# A helical minibinder for a Pseudodesulfovibrio DUF2867 protein

Target, a DUF2867 domain-containing protein: MTNDSTDDAFAEIVKAIGKIDYYHVKTVESPATLREFVTNCLAYMPGWMRFLYRVREYFVLMLGTRQDEIPRQLPMSPQDLSFTPGDPGSFFTVLAGKENLYWLGEAKDDMIAGCLGMVCEPTQHGTNRFHVVTTATYLRWTARIYFNVIRPFHHLVIHCMTRHALKQLPE

Starting binder, 75 residues: QSMVEQLKEFMKPVKELWEEWKKAREEGEDPDPEDEDEYYSMVAGLEILMIILAKAGNPDLAKELADFLKELLAQ

Predicted structure:
């Protein structure tokens, strides 16, 4: 269940992204702050994701798009997370954010723009409900092929990332 | 870390998620339509991944993945 501040956060996210071709929300609960949750999610870089990055390199070349260098995961603390549009956050660029309410980042190339949004909704139990928003915007027709192929692996990543962020919680 | 080792690390979470889906079905619960779609999507995704690996000059990796998918489907 959302409140007015949460509804405003979702509206700001949609406005900042503009055209959305794929939209998904996964909701989890954690005692983490927004800064801690986002930082934990962005820092999640298990070894098996290196394989997916290498396969992605081959696949995007087959689709005729420009190949950028593989992103590197750098350690960051919650205090280092920026909510200012244009600032970096791991391999994302911040599009929008408000302290303790939401964070929105974009990773974009000439084929597809992918966004990761995190909306923080306080619960009545001293925890926060995090709405993990993922979107894709197709900039070329090949993006539709690309995203439909990688969709199951995207869901795998979100599944494992959110489970990782929840490890610190007794169930 | 070699590509073979990275592929084997990738196979672990795939197998874990697959077994969660299989367990839910065996316990007689009606499958969530979203879980059913992800199940078939994963099979198709792994099949396409085999093709990508072979065309990228990695036929040994494609074979490893083909054996893995065969094992998953045999369960």
């Amino acid at each position: 269940m959302t409140n007015d501040s949460t509804d405003d956060a979702f509206a700001e996210i949609v406005k900042a992204i503009g055209k959305i071709d794929y939209y998904h929300v996964k909701t989890v609960e954690s005692p983490a702050t927004l800064r801690e949750f986002v930082t934990n999610c962005l820092a999640y870089m298990p070894g098996w994701m290196r394989f997916l990055y290498r396969v992605r390199e081959y696949f995007v070349l087959m689709l005729g798009t420009r190949q950028d260098e593989i992103p590197r995961q750098l350690p960051m603390s919650p205090q280092d997370l920026s909510f200012t549009p244009g600032d970096p956050g791991s391999f994302f660029t911040v599009l929008a954010g408000k302290e303790n309410l939401y964070w929105l980042g974009e990773a974009k190339d000439d084929m597809i723009a992918g966004c990761l949004g995190m909306v923080c909704e306080p619960t009545q139990h001293g925890t926060n409900r995090f709405h993990v928003v993922t979107t894709a915007t197709y900039l070329r027709w090949t993006a539709r092929i690309y995203f439909n192929v990688i969709r199951p692996f995207h869901h795998l990543v979100i599944h494992c990332m959110t489970r990782h962020a929840l490890k610190q919680l007794p169930e | 870390q070699s590509m073979v080792e990275q592929l084997k690390e990738f196979m672990k979470p795939v197998k874990e998620l697959w077994e969660e889906w299989k367990k839910a079905r065996e316990e007689g619960e009606d499958p969530d339509p979203e879980d059913e779609d992800e199940y078939y999507s994963m099979v198709a995704g792994l099949e396409i991944l085999m093709i990508i690996l072979a065309k990228a000059g990695n036929p040994d990796l494609a074979k490893e993945l083909a054996d893995f998918l065969k094992e998953l489907l045999a369960q």

The binder's first two helices meet a largely helical, hydrophobic target surface that includes W48, F51, V55, Y58, P152, F153 and L156. All structures and binding outcomes here come from computation rather than measurement. Every replacement is in the binder, and each candidate is compared with the reference, the best design so far.

## P13→V and I48→V

Q: Is the P13→V, I48→V candidate predicted to bind worse than the starting design?

A: No, better, and it becomes the reference. In the first helix, V13 keeps proline's contact with target W48 and adds L156. In the second, V48 still meets target V149. Removing proline may also steady the helix, though neither replacement is tested alone.

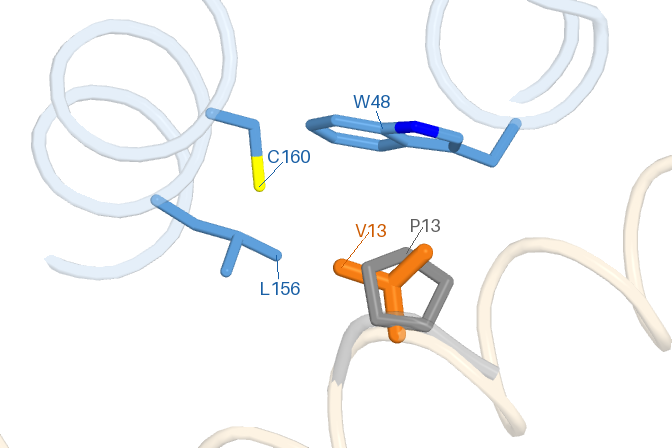
P13→V beside target W48, L156 and C160, with the old side chain gray, the new orange and target residues blue. Each close-up shows one of several predicted models, with close polar atoms joined by dashes; the text counts only contacts that most of the models share.

## F10→V and A56→K

Q: Is the F10→V, A56→K candidate a stronger predicted binder?

A: No, far weaker, with no reliable placement on the target. F10 normally nestles among target W48, F51, L52 and F153, a space valine probably cannot fill. Lysine also adds bulk and charge where A56 meets target Y58.

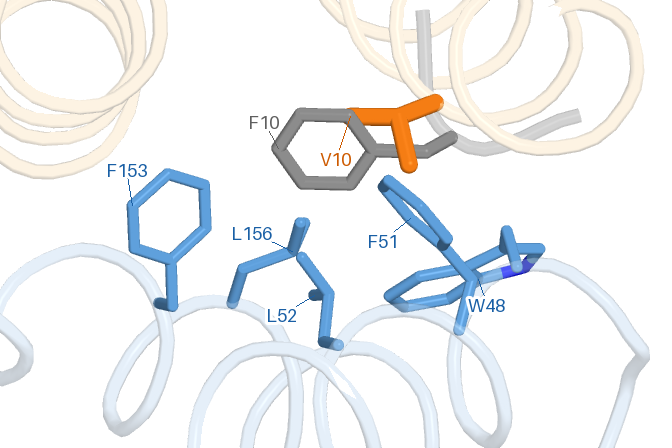
F10→V with target W48, F51, L52 and F153.

## L49→A and L53→F

Q: Could you tell me whether L49→A with L53→F is likely to hurt binding?

A: Yes, the predicted loss is large. L49 rests against target V55 and F153, whereas alanine only grazes V55. F53 extends from target F51 to V55 and Y58, but apparently cannot make up for the hollow left in the second helix.

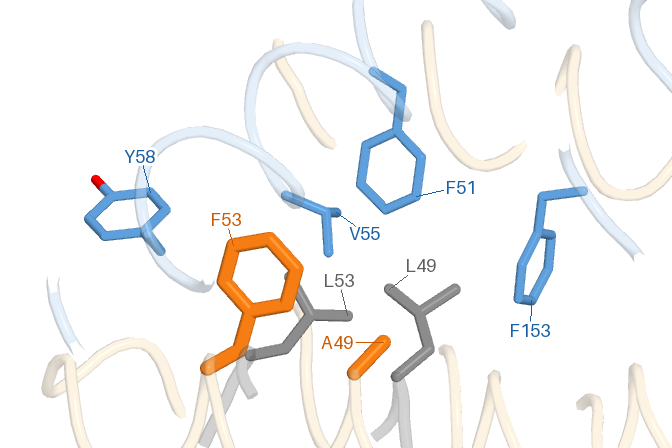
L49→A and L53→F with target F51, V55, Y58 and F153.

## V13→D and G45→Y

Q: V13→D with G45→Y: keep or toss?

A: Toss; predicted binding falls sharply and the binder's placement becomes uncertain. Aspartate puts charge where valine meets target W48 and L156. G45 lies just short of target V149, P152 and F153, perhaps leaving no room for tyrosine.

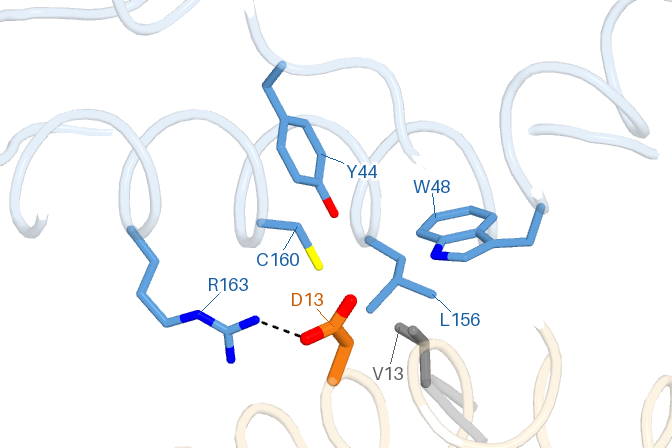
V13→D with target W48, L156 and C160.

## L17→Y and E20→D

Q: Is the L17→Y, E20→D candidate predicted to bind worse?

A: No, comparably, and the reference stays. Y17 keeps leucine's contact with target L156 and adds H159, while the shorter D20 loses the salt bridge to target R163. Either the effects cancel or neither matters much.

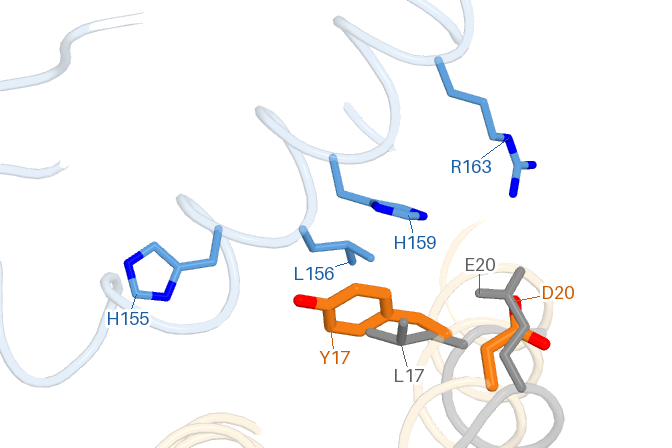
L17→Y and E20→D with target L156, H159 and R163.

## M3→Y and A56→F

Q: Is the M3→Y, A56→F candidate a stronger predicted binder?

A: No, weaker. Y3 keeps methionine's contact with target R54 but loses F51, as does binder F10. F56 reaches target M62 as well as Y58. Extra bulk at both ends of this patch may pry the binder away from F51.

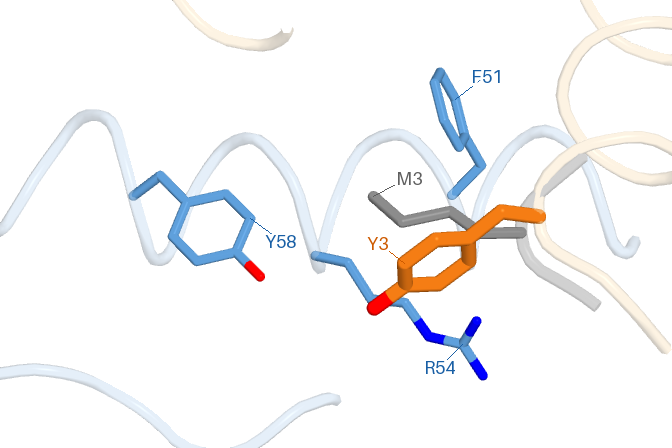
M3→Y with target F51, R54 and Y58.

## Q6→I and V13→S

Q: Would you expect Q6→I with V13→S to hurt the interaction?

A: Yes, predicted binding is far worse. I6 adds target W48 to G47 and F51, but the small, polar S13 gives up L156. Binder L7 also leaves target F51, and E9 loses its hydrogen bond to target G47, suggesting that the first helix shifts.

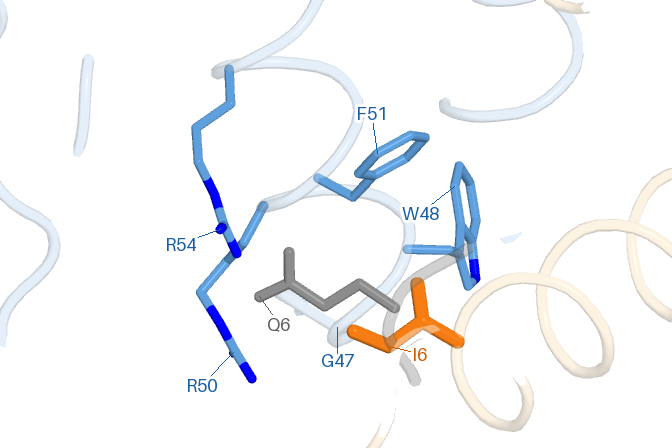
Q6→I with target G47, W48 and F51.

## E9→A and E20→T

Q: E9→A with E20→T: keep or toss?

A: Toss; predicted binding worsens. A9 still touches target W48 but cannot make glutamate's hydrogen bonds to the G47 and W48 backbone. T20 drops the bridge to target R163. Since that loss was tolerated with D20, E9→A is the likelier cause.

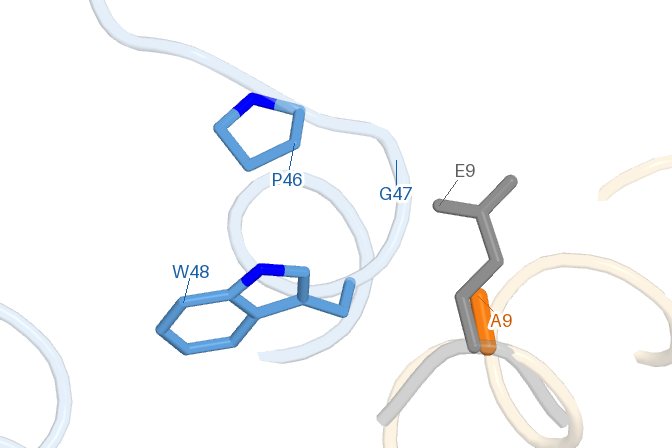
E9→A with target P46, G47 and W48.

## G45→W and I52→M

Q: Is the G45→W, I52→M candidate predicted to bind worse?

A: Yes, far worse, and no dependable complex emerges. Methionine replaces a branched side chain seated against target V55, F59 and M62. Tryptophan, like tyrosine earlier, probably crowds the narrow gap between binder G45 and target V149, P152 and F153.

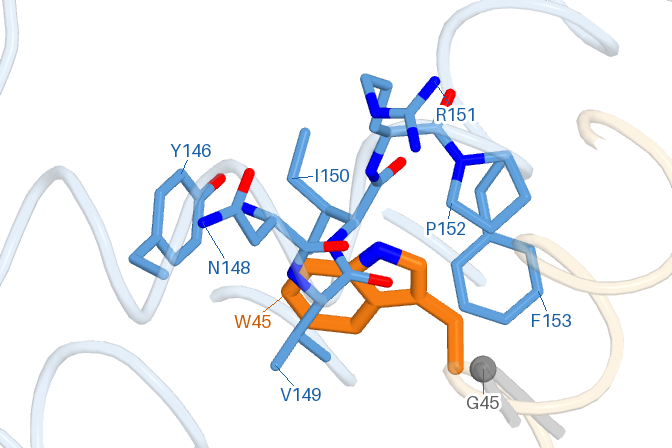
G45→W, laid onto the earlier design's pose, with target V149, P152 and F153.

## M42→E and L46→I

Q: Is the M42→E, L46→I candidate a stronger predicted binder?

A: No, weaker. M42 covers target P152, F153 and L156, which glutamate merely brushes, and I46 loosens leucine's hold on F153. This nonpolar patch seems to suit hydrophobic side chains with enough reach.

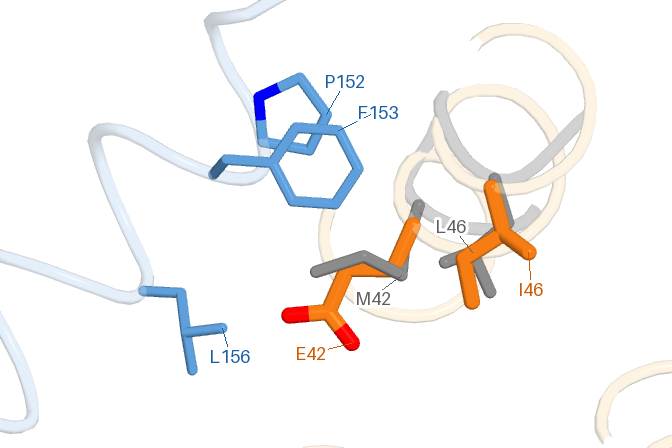
M42→E and L46→I with target P152, F153 and L156.

## L7→R and E9→A

Q: Could you say whether L7→R with E9→A is likely to hurt binding?

A: Yes, severely in the prediction, which cannot place the binder reliably. Arginine brings charge where leucine lies against target F51, and alanine again removes the side chain that bonds to the target backbone. The earlier A9 candidate suffered less, which casts suspicion on R7.

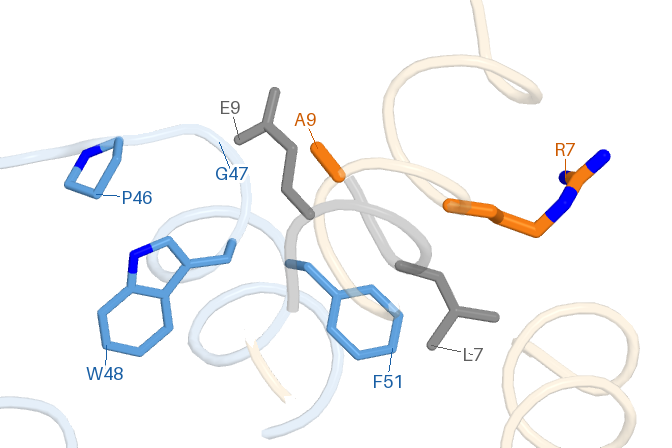
L7→R and E9→A, laid onto the earlier design's pose, with target G47, W48 and F51.

## E38→R and V48→E

Q: E38→R with V48→E: keep or toss?

A: Toss; predicted binding drops steeply. R38 loses glutamate's hydrogen bond to target H155 and brings positive charge near target R151. E48 still meets target V149, but burying a carboxylate against valine is probably costly. Either could be responsible.

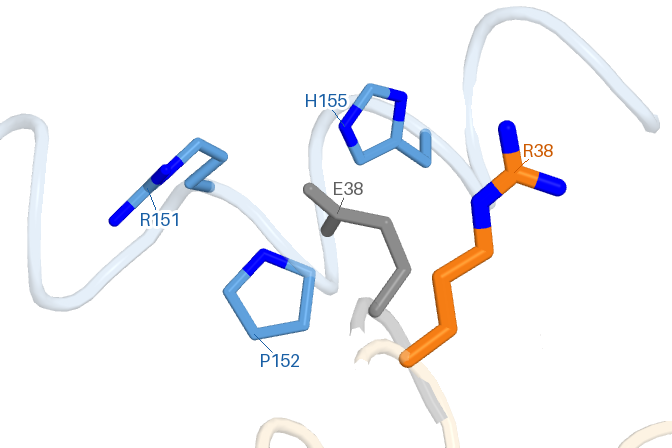
E38→R with target R151, P152 and H155.

## E20→T and I52→Y

Q: Is the E20→T, I52→Y candidate predicted to bind worse?

A: Yes, far worse. T20 again lacks the bridge to target R163. Y52 keeps target V55 but trades F59 and M62 for Y58, while binder L46 and L49 both lose target F153. The ring may push the second helix out of position.

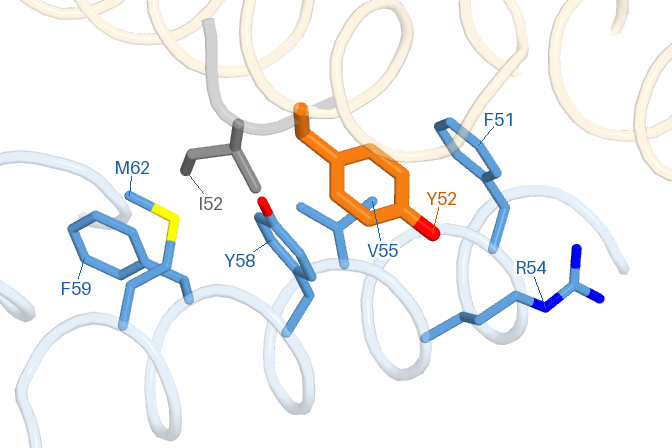
I52→Y with target V55, Y58, F59 and M62.

## M3→F and E38→L

Q: Is the M3→F, E38→L candidate a stronger predicted binder?

A: No, equivalent, so neither replacement carries forward. F3 meets target F51 and R54, just as methionine does. L38 exchanges the hydrogen bond to target H155 for nonpolar contact with P152, apparently at little net cost.

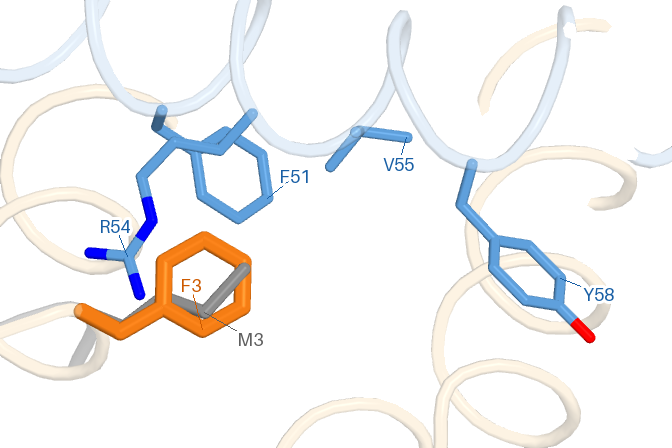
M3→F with target F51, R54 and Y58.

## M3→F and L49→M

Q: Would you expect M3→F with L49→M to hurt the interaction?

A: No, it is predicted to help, and this becomes the reference. F3 now touches target Y58 alongside F51 and R54. The longer, flexible M49 keeps target V55 and F153 and adds F51. F3 brought no gain with L38, so M49 or the pairing may be what matters.

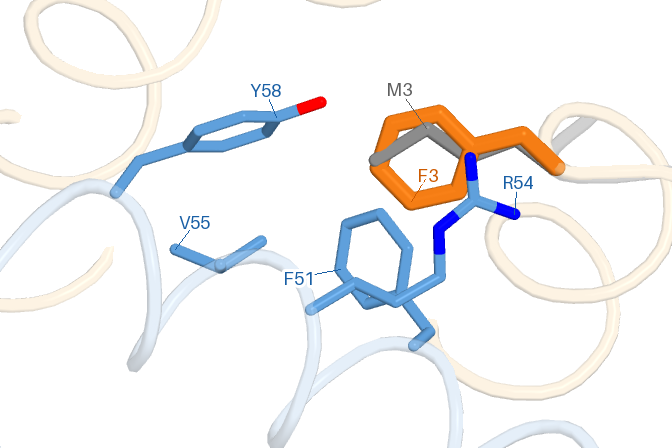
M3→F with target F51, R54, V55 and Y58.

## D30→P and E38→L

Q: D30→P with E38→L: keep or toss?

A: Either; predicted binding is about the same, and the reference stays. Loop position 30 makes no lasting target contact before or after. L38 leans on target H155 without a hydrogen bond, while binder D37 gains a salt bridge to target R151. The H155 bond again looks dispensable.

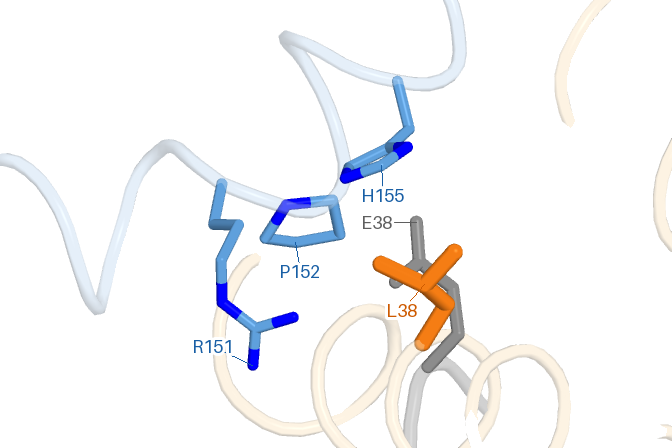
E38→L with target R151, P152 and H155.

## F3→R and L53→Q

Q: Is the F3→R, L53→Q candidate predicted to bind worse?

A: Yes, far worse. R3 loses target F51 and Y58 and sits close to the like-charged R54. Polar Q53 only skims target F51, which leucine covers. Repulsion and poorer hydrophobic burial probably both contribute.

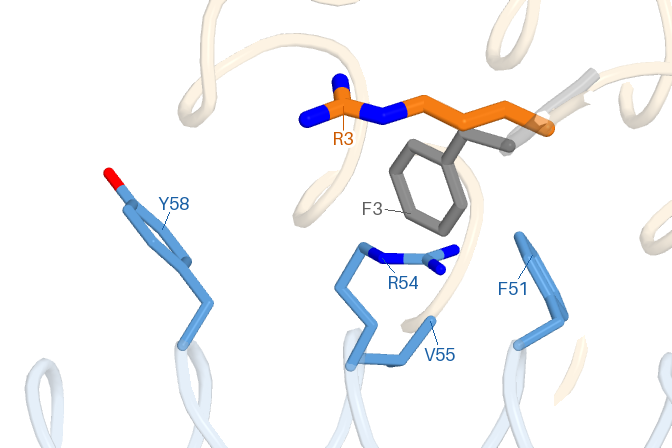
F3→R with target F51, R54 and Y58.

## What this target wants

The best design carries M3→F, P13→V, I48→V and L49→M. It has a confidently modelled interface and is predicted to bind far better than the start.

Final binder: QSFVEQLKEFMKVVKELWEEWKKAREEGEDPDPEDEDEYYSMVAGLEVMMIILAKAGNPDLAKELADFLKELLAQ

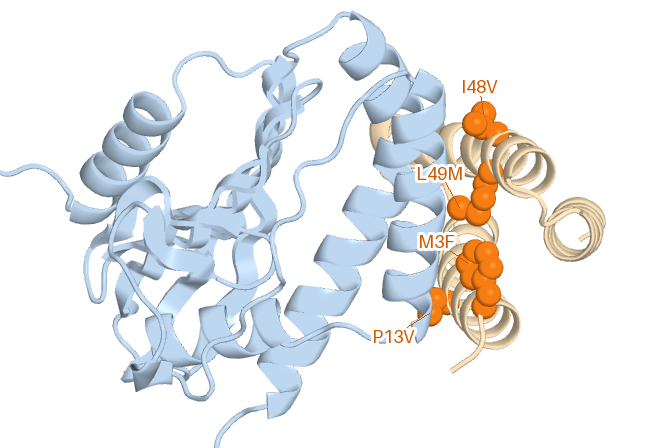
The final complex, with the target pale blue, the binder pale orange and side chains that differ from the start as orange spheres.

Because replacements came in pairs, individual preferences are inferences. The predictions favor continuous hydrophobic cover over the target's W48, F51, V55 and F153. On the binder's first helix, that means phenylalanine at 3 and 10, leucine at 7 and a compact nonpolar residue at 13, with E9 hydrogen-bonding to the target backbone.

On the second helix, they favor methionine at 42 and 49, leucine at 46 and 53, and branched aliphatic side chains at 48 and 52. Position 45 seems to need glycine's small size, and alanine suits 56. Positions 17, 20, 30 and 38 allow some variation.

The predictions argue against charged or polar residues on the hydrophobic face, positive charge beside target R54, shrinking binder residues 10 or 49, and large rings at 45 or 52.